The target is a carboxypeptidase regulatory-like domain-containing protein from bacteria.

Target sequence: MAESVCVVVHFLDGSLLKGTTRDFRPNCSSFHLIPADGTSPVEVLCRHLKAIFFVKDLAGKRQRRDIRGFLAAPGKTEQGLKISVLFKDGEFLCGHSLTYAADREGFFMFPADPGSNNIRIYVNKSAAVEIKAGPGADVLARQMLRKRTA

Starting binder sequence: SEEEKEEKKKRMIKAGLKLLFKINRKVANGKTTLSKEDIKLLKELMKYLKKMGEKGEARAEDVYEGLEIAIEKMKKLRKKQ

The predicted pose of the binder on its target:
Amino acid sequence: MAESVCVVVHFLDGSLLKGTTRDFRPNCSSFHLIPADGTSPVEVLCRHLKAIFFVKDLAGKRQRRDIRGFLAAPGKTEQGLKISVLFKDGEFLCGHSLTYAADREGFFMFPADPGSNNIRIYVNKSAAVEIKAGPGADVLARQMLRKRTA
Amino acid sequence: SEEEKEEKKKRMIKAGLKLLFKINRKVANGKTTLSKEDIKLLKELMKYLKKMGEKGEARAEDVYEGLEIAIEKMKKLRKKQ
């Protein structure tokens, strides 16, 4: 039985739930969330997921935005494979993954930003319009930054 | 001590990462075997990392899962040879 962890669950339909869970596993069909608002536990179907954000604080960091893009990192082998994800809803994430694999429905990634409120993120591949790994992850990140300034 | 436990955890995670990337390089080069020394190390590391992941150490859990995926890839490559 795993310890309870704070999560923000994002669904494909754009809704979200905040709370804690202790039974999420990759490749599960479902898991349970205890909502932060004190309502009864909810069964979450994994096929409905966009992503699960495992967070330090459910309230977030009120005066900080995560850095978008990759920082120069010493010892890149300690961070894993660079991953950039563009979701169908327009959200963009960048980070590293040790568990990204072609034959899996989802994977965990760690934010590129070391000051992120996110400890790690489970990504459902079907929620993404584009996922790039390795050098392609840097290319996609730069493309997303350019869209803001042109 | 807690400091000694934390330092051991960091060393074991780092060793797991090194072995993970070694296995991935071997697979990328078409290699399907590990030395007996690496197999022994792999077994010890995976046991430790699994236990730490069960205690809520997210980094250890991810390295453990990464190692499982890498081993699976190596086994699949061997079946094709």

The structures here are computed models, and each reported effect on binding comes from a computed interface score, not from an experiment.

Take the starting binder as the template, meaning the best design so far. What happens when the first candidate carries two mutations, K14→R in helix 1 and K76→R in helix 3? Predicted affinity stays about level, so the template is unchanged. The binder's K14 makes only slight contact with the target's E78, and R14 has no steady partner. At the other site, K76 forms a salt bridge with the target's D103, and R76 forms it too. Both mutations keep the positive charge, which probably explains why so little changes.

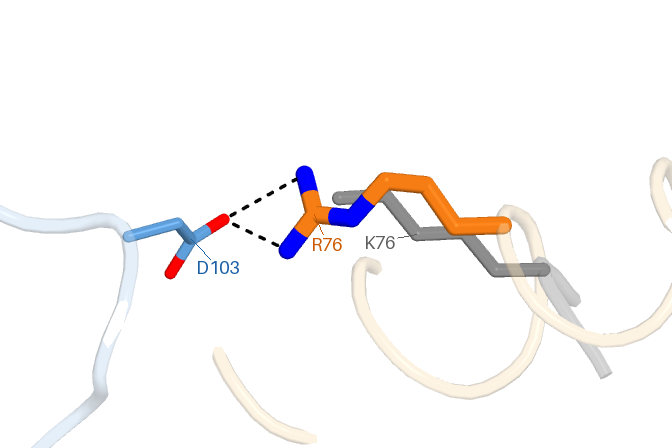
K76→R in the binder, with the old side chain in gray, the new one in orange and the target's D103 in blue. The close-ups each come from a single predicted structure, whose polar contacts are dashed; the text goes by what most predictions agree on, which may be fewer bonds.

Suppose the next candidate combines F21→G in helix 1 with R59→K in helix 3. Does the pair help or hurt? It is a poorer predicted binder, and the template stays. In the template, the binder's F21 lies against T77, G80 and L98 of the target, while the side chain of R59 hydrogen-bonds to the backbone of the target's E78. The model of the candidate is too uncertain to say what replaces these contacts. Glycine has no side chain to fill the space of an aromatic ring, which may account for some of the loss, but the two mutations are not separated here.

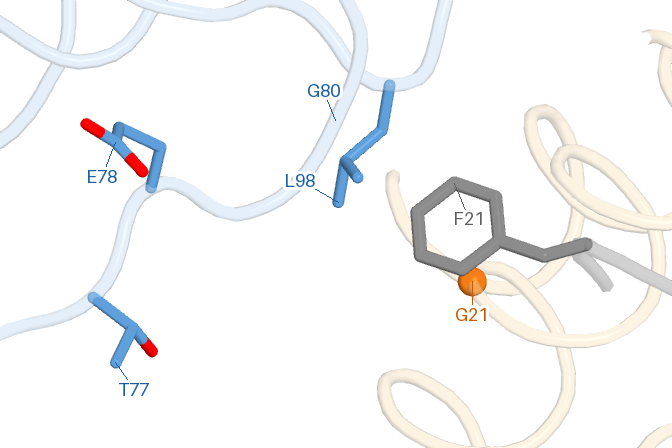
F21→G in the binder, with T77, E78, G80 and L98 of the target.

What if G56, in a loop of the binder, becomes N while E65 in helix 3 becomes L? This candidate is a far better predicted binder, and it becomes the new template. G56 has no steady contact with the target, whereas the side chain of N56 hydrogen-bonds to the backbone of the target's E3 and rests against E3 and V5. E65 sits against T99 and pairs with the positive charge of R104. L65 gives up both and settles against P26 and F108 instead. A greasy side chain suits those two apolar neighbors, a likely part of the gain, though nothing here shows how much each mutation contributes.

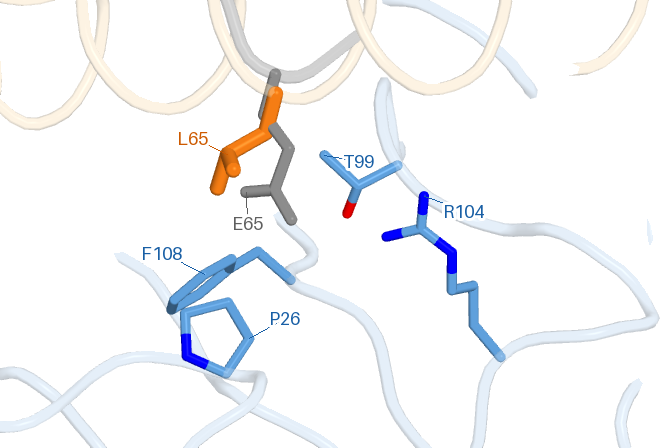
E65→L in the binder, with P26, T99, R104 and F108 of the target.

Now R59→K is tried alone on the new template. How much does this position in helix 3 care which basic residue it holds? Hardly at all: predicted affinity is about the same, and the template is kept. R59 both hydrogen-bonds to the backbone of the target's E78 and lies against F110. K59 keeps only the contact with F110, and nearby the binder's F21 loses its touch with E78. Since the score holds steady without it, the hydrogen bond to E78 probably contributes little.

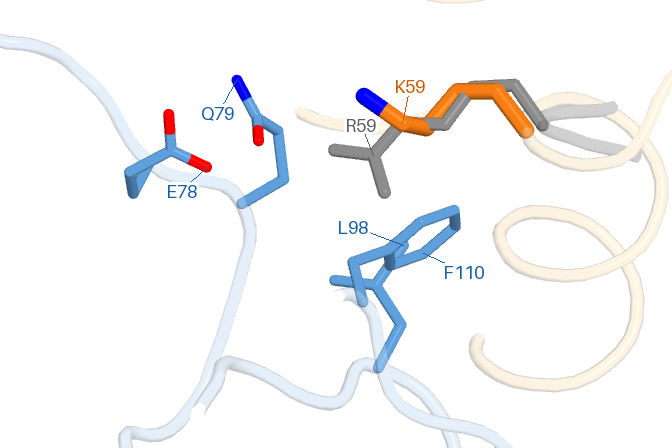
R59→K in the binder, with E78, Q79, L98 and F110 of the target.

If the same residue loses its charge altogether, as in R59→M, which way does the prediction move? Predicted affinity rises, and this candidate becomes the template. Like lysine, M59 gives up the hydrogen bond to E78 and stays against F110. Around it, the binder's L17 gains contact with Q79 and D62 gains contact with L98, while F21 again loses E78. Lysine and methionine both drop the hydrogen bond, yet only methionine improves the score, so the benefit plausibly comes from placing an uncharged, mostly apolar side chain beside the aromatic F110.

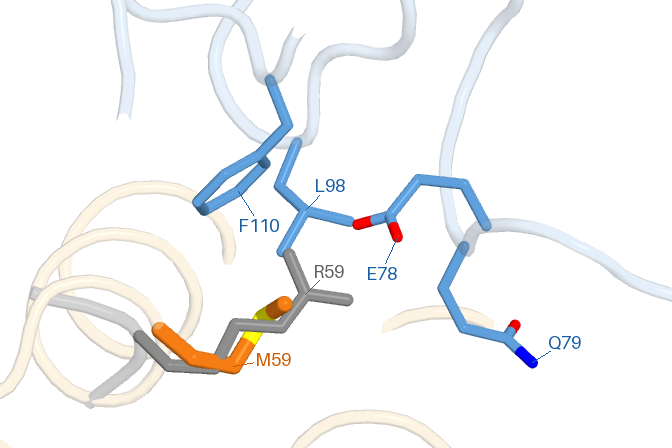
R59→M in the binder, with E78, Q79, L98 and F110 of the target.

Near the end of helix 2, is E54 sensitive to losing one carbon of its side chain, as in E54→D? Not noticeably. The candidate ranks level with the template, which remains in place. E54 makes light contact with M1, A2 and E3 at the start of the target chain, and D54 still brushes A2 and E3. Elsewhere, the binder's L65 loses its contact with P26. The acidic charge is unchanged and the contacts at this site are slight in both versions, which fits the flat result.

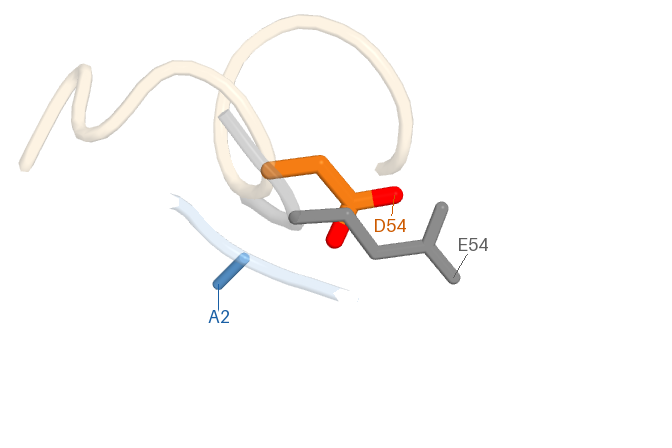
E54→D in the binder, with A2 of the target.

G66 lies in helix 3, on the side facing the target. Would a small apolar side chain there, G66→V, add useful contact? No, this is a far poorer predicted binder, and the template stands. The mutation does gain local contact: G66 only grazes L98 and T99, while V66 sits firmly against both. But the binder's L20 and F21 lose L98, and L17 trades Q79 for E78. M59 picks up E78 and Q79, which does not make up the difference. The likely reason is bulk, with the added side chain taking room that the helix 1 residues had been using around L98.

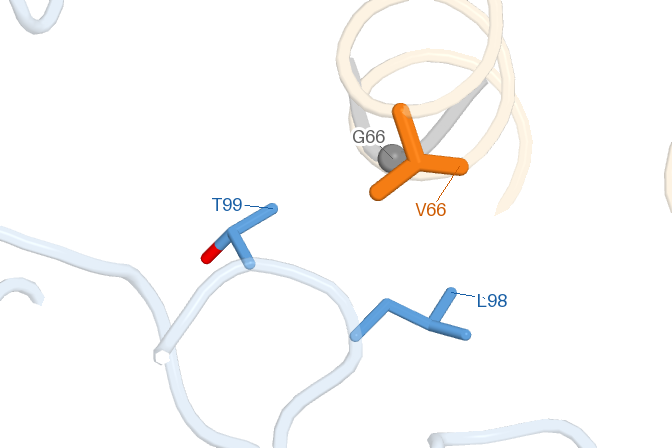
G66→V in the binder, with L98 and T99 of the target.

One turn further along helix 3 is I69. What does I69→H do? Predicted affinity falls by a large margin, and the template is retained. I69 nestles against T99 and R104 of the target. The candidate's model is not reliable enough to show where H69 goes, so its new contacts cannot be described. What can be said is that a polar ring replaces a purely aliphatic side chain, and that change in character may be what this spot does not accept.

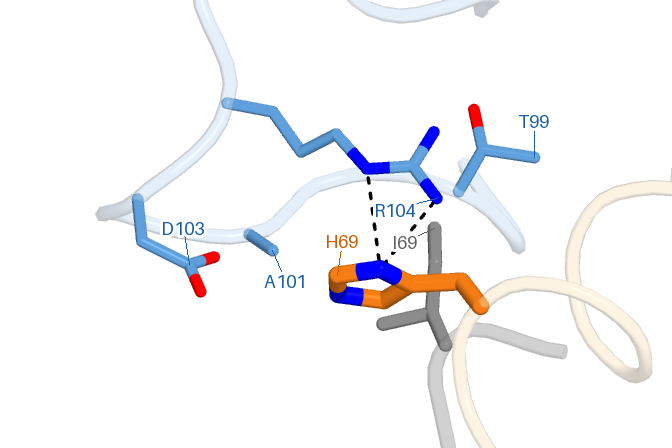
I69→H in the binder, with T99, A101, D103 and R104 of the target.

Consider K73→F, again in helix 3. Can an aromatic ring find something to hold near the target's Y100 and A101? Apparently not: the candidate is a much poorer predicted binder, and the template is untouched. K73 has only a light touch on Y100 and A101, and F73 has no steady contact at all. Losses also appear farther off, where the binder's N56 comes away from E3 and V5 and L17 from Q79, against one gain, F21 with E78. The contacts show what is lost, but not why a mutation at 73 should cause it.

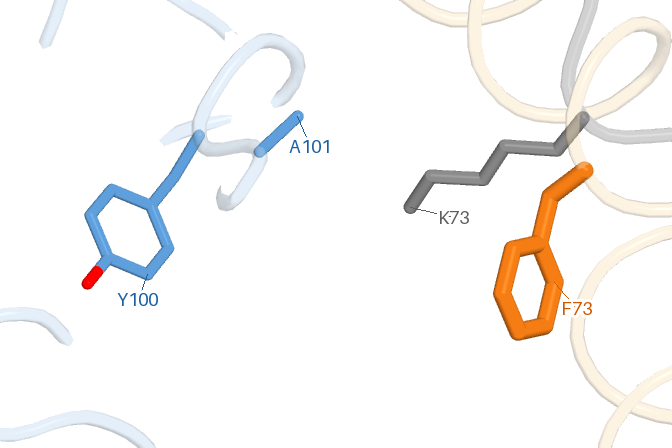
K73→F in the binder, with Y100 and A101 of the target.

The target's R104 is positively charged and lies beside the binder's I69. Does I69→E profit from that? It does not. Predicted affinity drops sharply, and the template carries on. The expected salt bridge does form, with E69 lying against R104, but T99 is no longer a partner and the whole binder shifts in the model. L20 and F21 of the binder lose L98, and L17 loses Q79. In return, L20 reaches T99, M59 reaches L98 and D62 hydrogen-bonds to T99. One new charge pair seems not to repay the apolar contact given up.

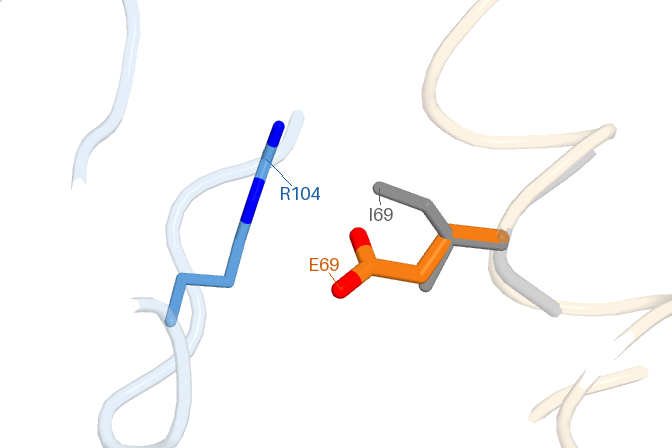
I69→E in the binder, with the old binder laid onto the new pose and R104 of the target.

D62, in helix 3, has both apolar and charged neighbors on the target. What follows from D62→S, which removes its charge? The candidate is a better predicted binder and becomes the template. D62 touches L98, F108 and F110 and forms a salt bridge with R120. S62 keeps L98 and F110 but loses F108 and the salt bridge. By count of contacts this looks like a loss, so the improvement has to be inferred from chemistry: a small, uncharged side chain may simply be easier to bury beside L98 and F110 than a charged one.

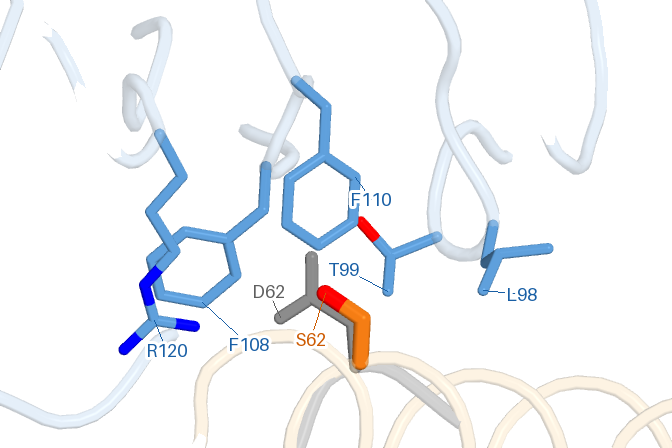
D62→S in the binder, with L98, T99, F108, F110 and R120 of the target.

Back at position 73, what if the lysine becomes a neutral polar residue, K73→Q? The prediction barely moves, and the template stays where it is. Both K73 and Q73 do no more than skim the target's A101. The positive charge of K73 therefore seems to matter little, as might be expected of a side chain with no charged partner on the target.

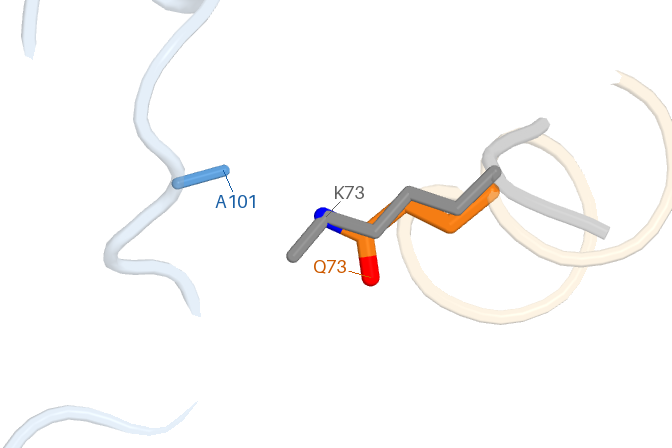
K73→Q in the binder, with A101 of the target.

The binder's E61, in helix 3, pairs with the target's R120. Does the shorter acid, E61→D, serve as well? It serves better: predicted affinity rises, and the candidate is the new template. The salt bridge to R120 survives, and D61 also lies against that arginine. Two neighbors join in, with A58 now touching R120 and S62 hydrogen-bonding to it. Aspartate keeps the negative charge in a smaller side chain, which may let the binder gather more closely around R120.

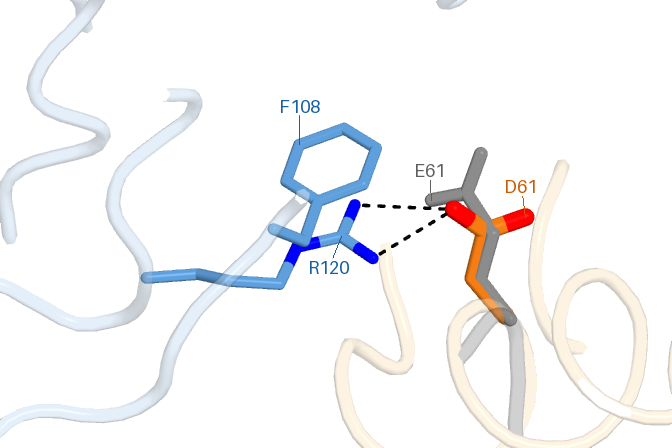
E61→D in the binder, with F108 and R120 of the target.

Two tyrosines now arrive together, E54→Y at the end of helix 2 and N56→Y in the loop after it. Do the larger side chains bring a stronger interface? The candidate is a poorer predicted binder, and the template is kept. Position 54 shares a backbone-to-backbone hydrogen bond with the target's E3, and it persists in Y54. N56 hydrogen-bonds through its side chain to the backbone of E3 and S4 and touches E3 and V5. Y56 exchanges those hydrogen bonds for others to the backbone of D23 and F24, and adds R22 and F54 of the target to its contacts. The new contacts look richer, so they do not explain the loss, and neither mutation can be blamed alone.

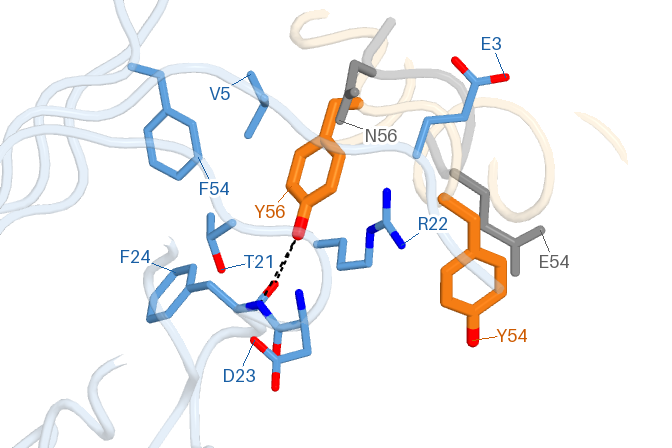
E54→Y and N56→Y in the binder, with E3, V5, T21, R22, D23, F24 and F54 of the target.

With K76→R made by itself, is there any preference between the two basic residues facing D103? None that shows. The candidate is on a par with the template, which does not change. The salt bridge with D103 is present either way, and the only other difference is that the binder's K55 gains contact with E3. A positive charge appears to be what counts here, whichever residue supplies it.

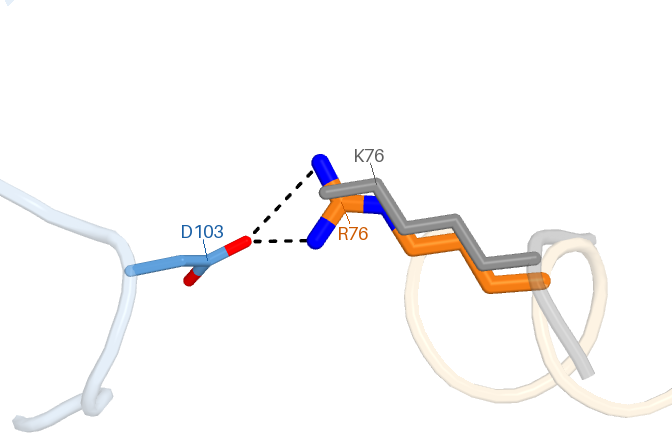
K76→R in the binder, with D103 of the target.

Last, K10→E in helix 1 and K36→E in helix 2 reverse two charges at once. Does the prediction register it? Scarcely: predicted affinity is about equal, and the template holds. None of the four side chains, old or new, has a steady contact with the target, so there is little for the swap to disturb.

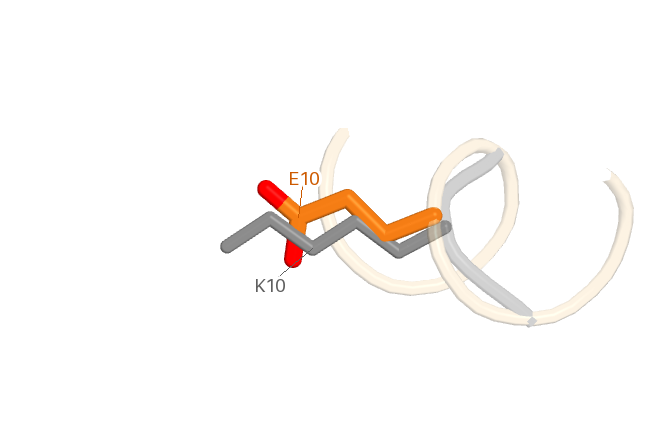
K10→E in the binder, with no target residue close enough to be drawn.

The best design overall is therefore the template that gained E61→D. It carries G56→N, R59→M, D61 in place of E61, D62→S and E65→L, and it is a far better predicted binder than the starting design.

Final binder sequence: SEEEKEEKKKRMIKAGLKLLFKINRKVANGKTTLSKEDIKLLKELMKYLKKMGEKNEAMADSVYLGLEIAIEKMKKLRKKQ

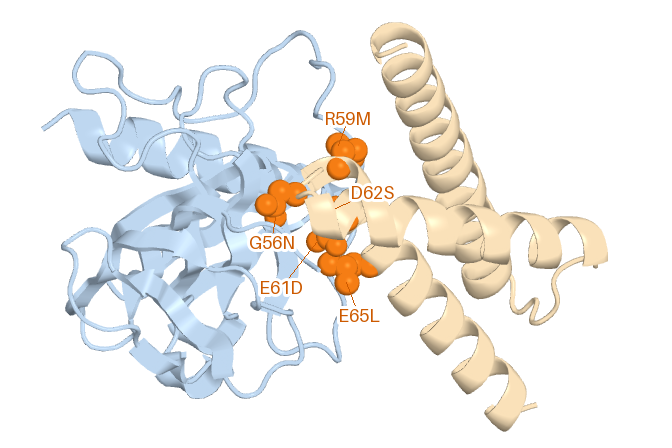
The whole final complex, target in pale blue and binder in pale orange, with the side chains that differ from the start as orange spheres.

What, then, do the predictions favor against this target? Around L98, F108 and F110 they favor apolar or small uncharged side chains: L17, L20 and F21 on helix 1, and M59, S62 and L65 on helix 3. F21 was replaced only alongside another mutation, so its own importance is likely but not isolated. Position 69 favors an aliphatic residue against T99 and R104, since both histidine and glutamate cost a great deal. Position 66 favors glycine over valine, the one alternative tried.

Charge pays at the rim, where it meets an opposite charge. D61 suits R120, and either lysine or arginine at 76 suits D103. E72 pairs with R104 in the model, although it also sits near the like-charged D103 and was never varied.

Near E3 and V5, N56 looks favorable, but it arrived together with L65 and was replaced only together with E54, so its share stays uncertain. Things to avoid are added bulk at 66, polar or charged residues at 69 and phenylalanine at 73, where lysine and glutamine do equally well. Changes at 10 and 36, away from the target, are predicted to matter little.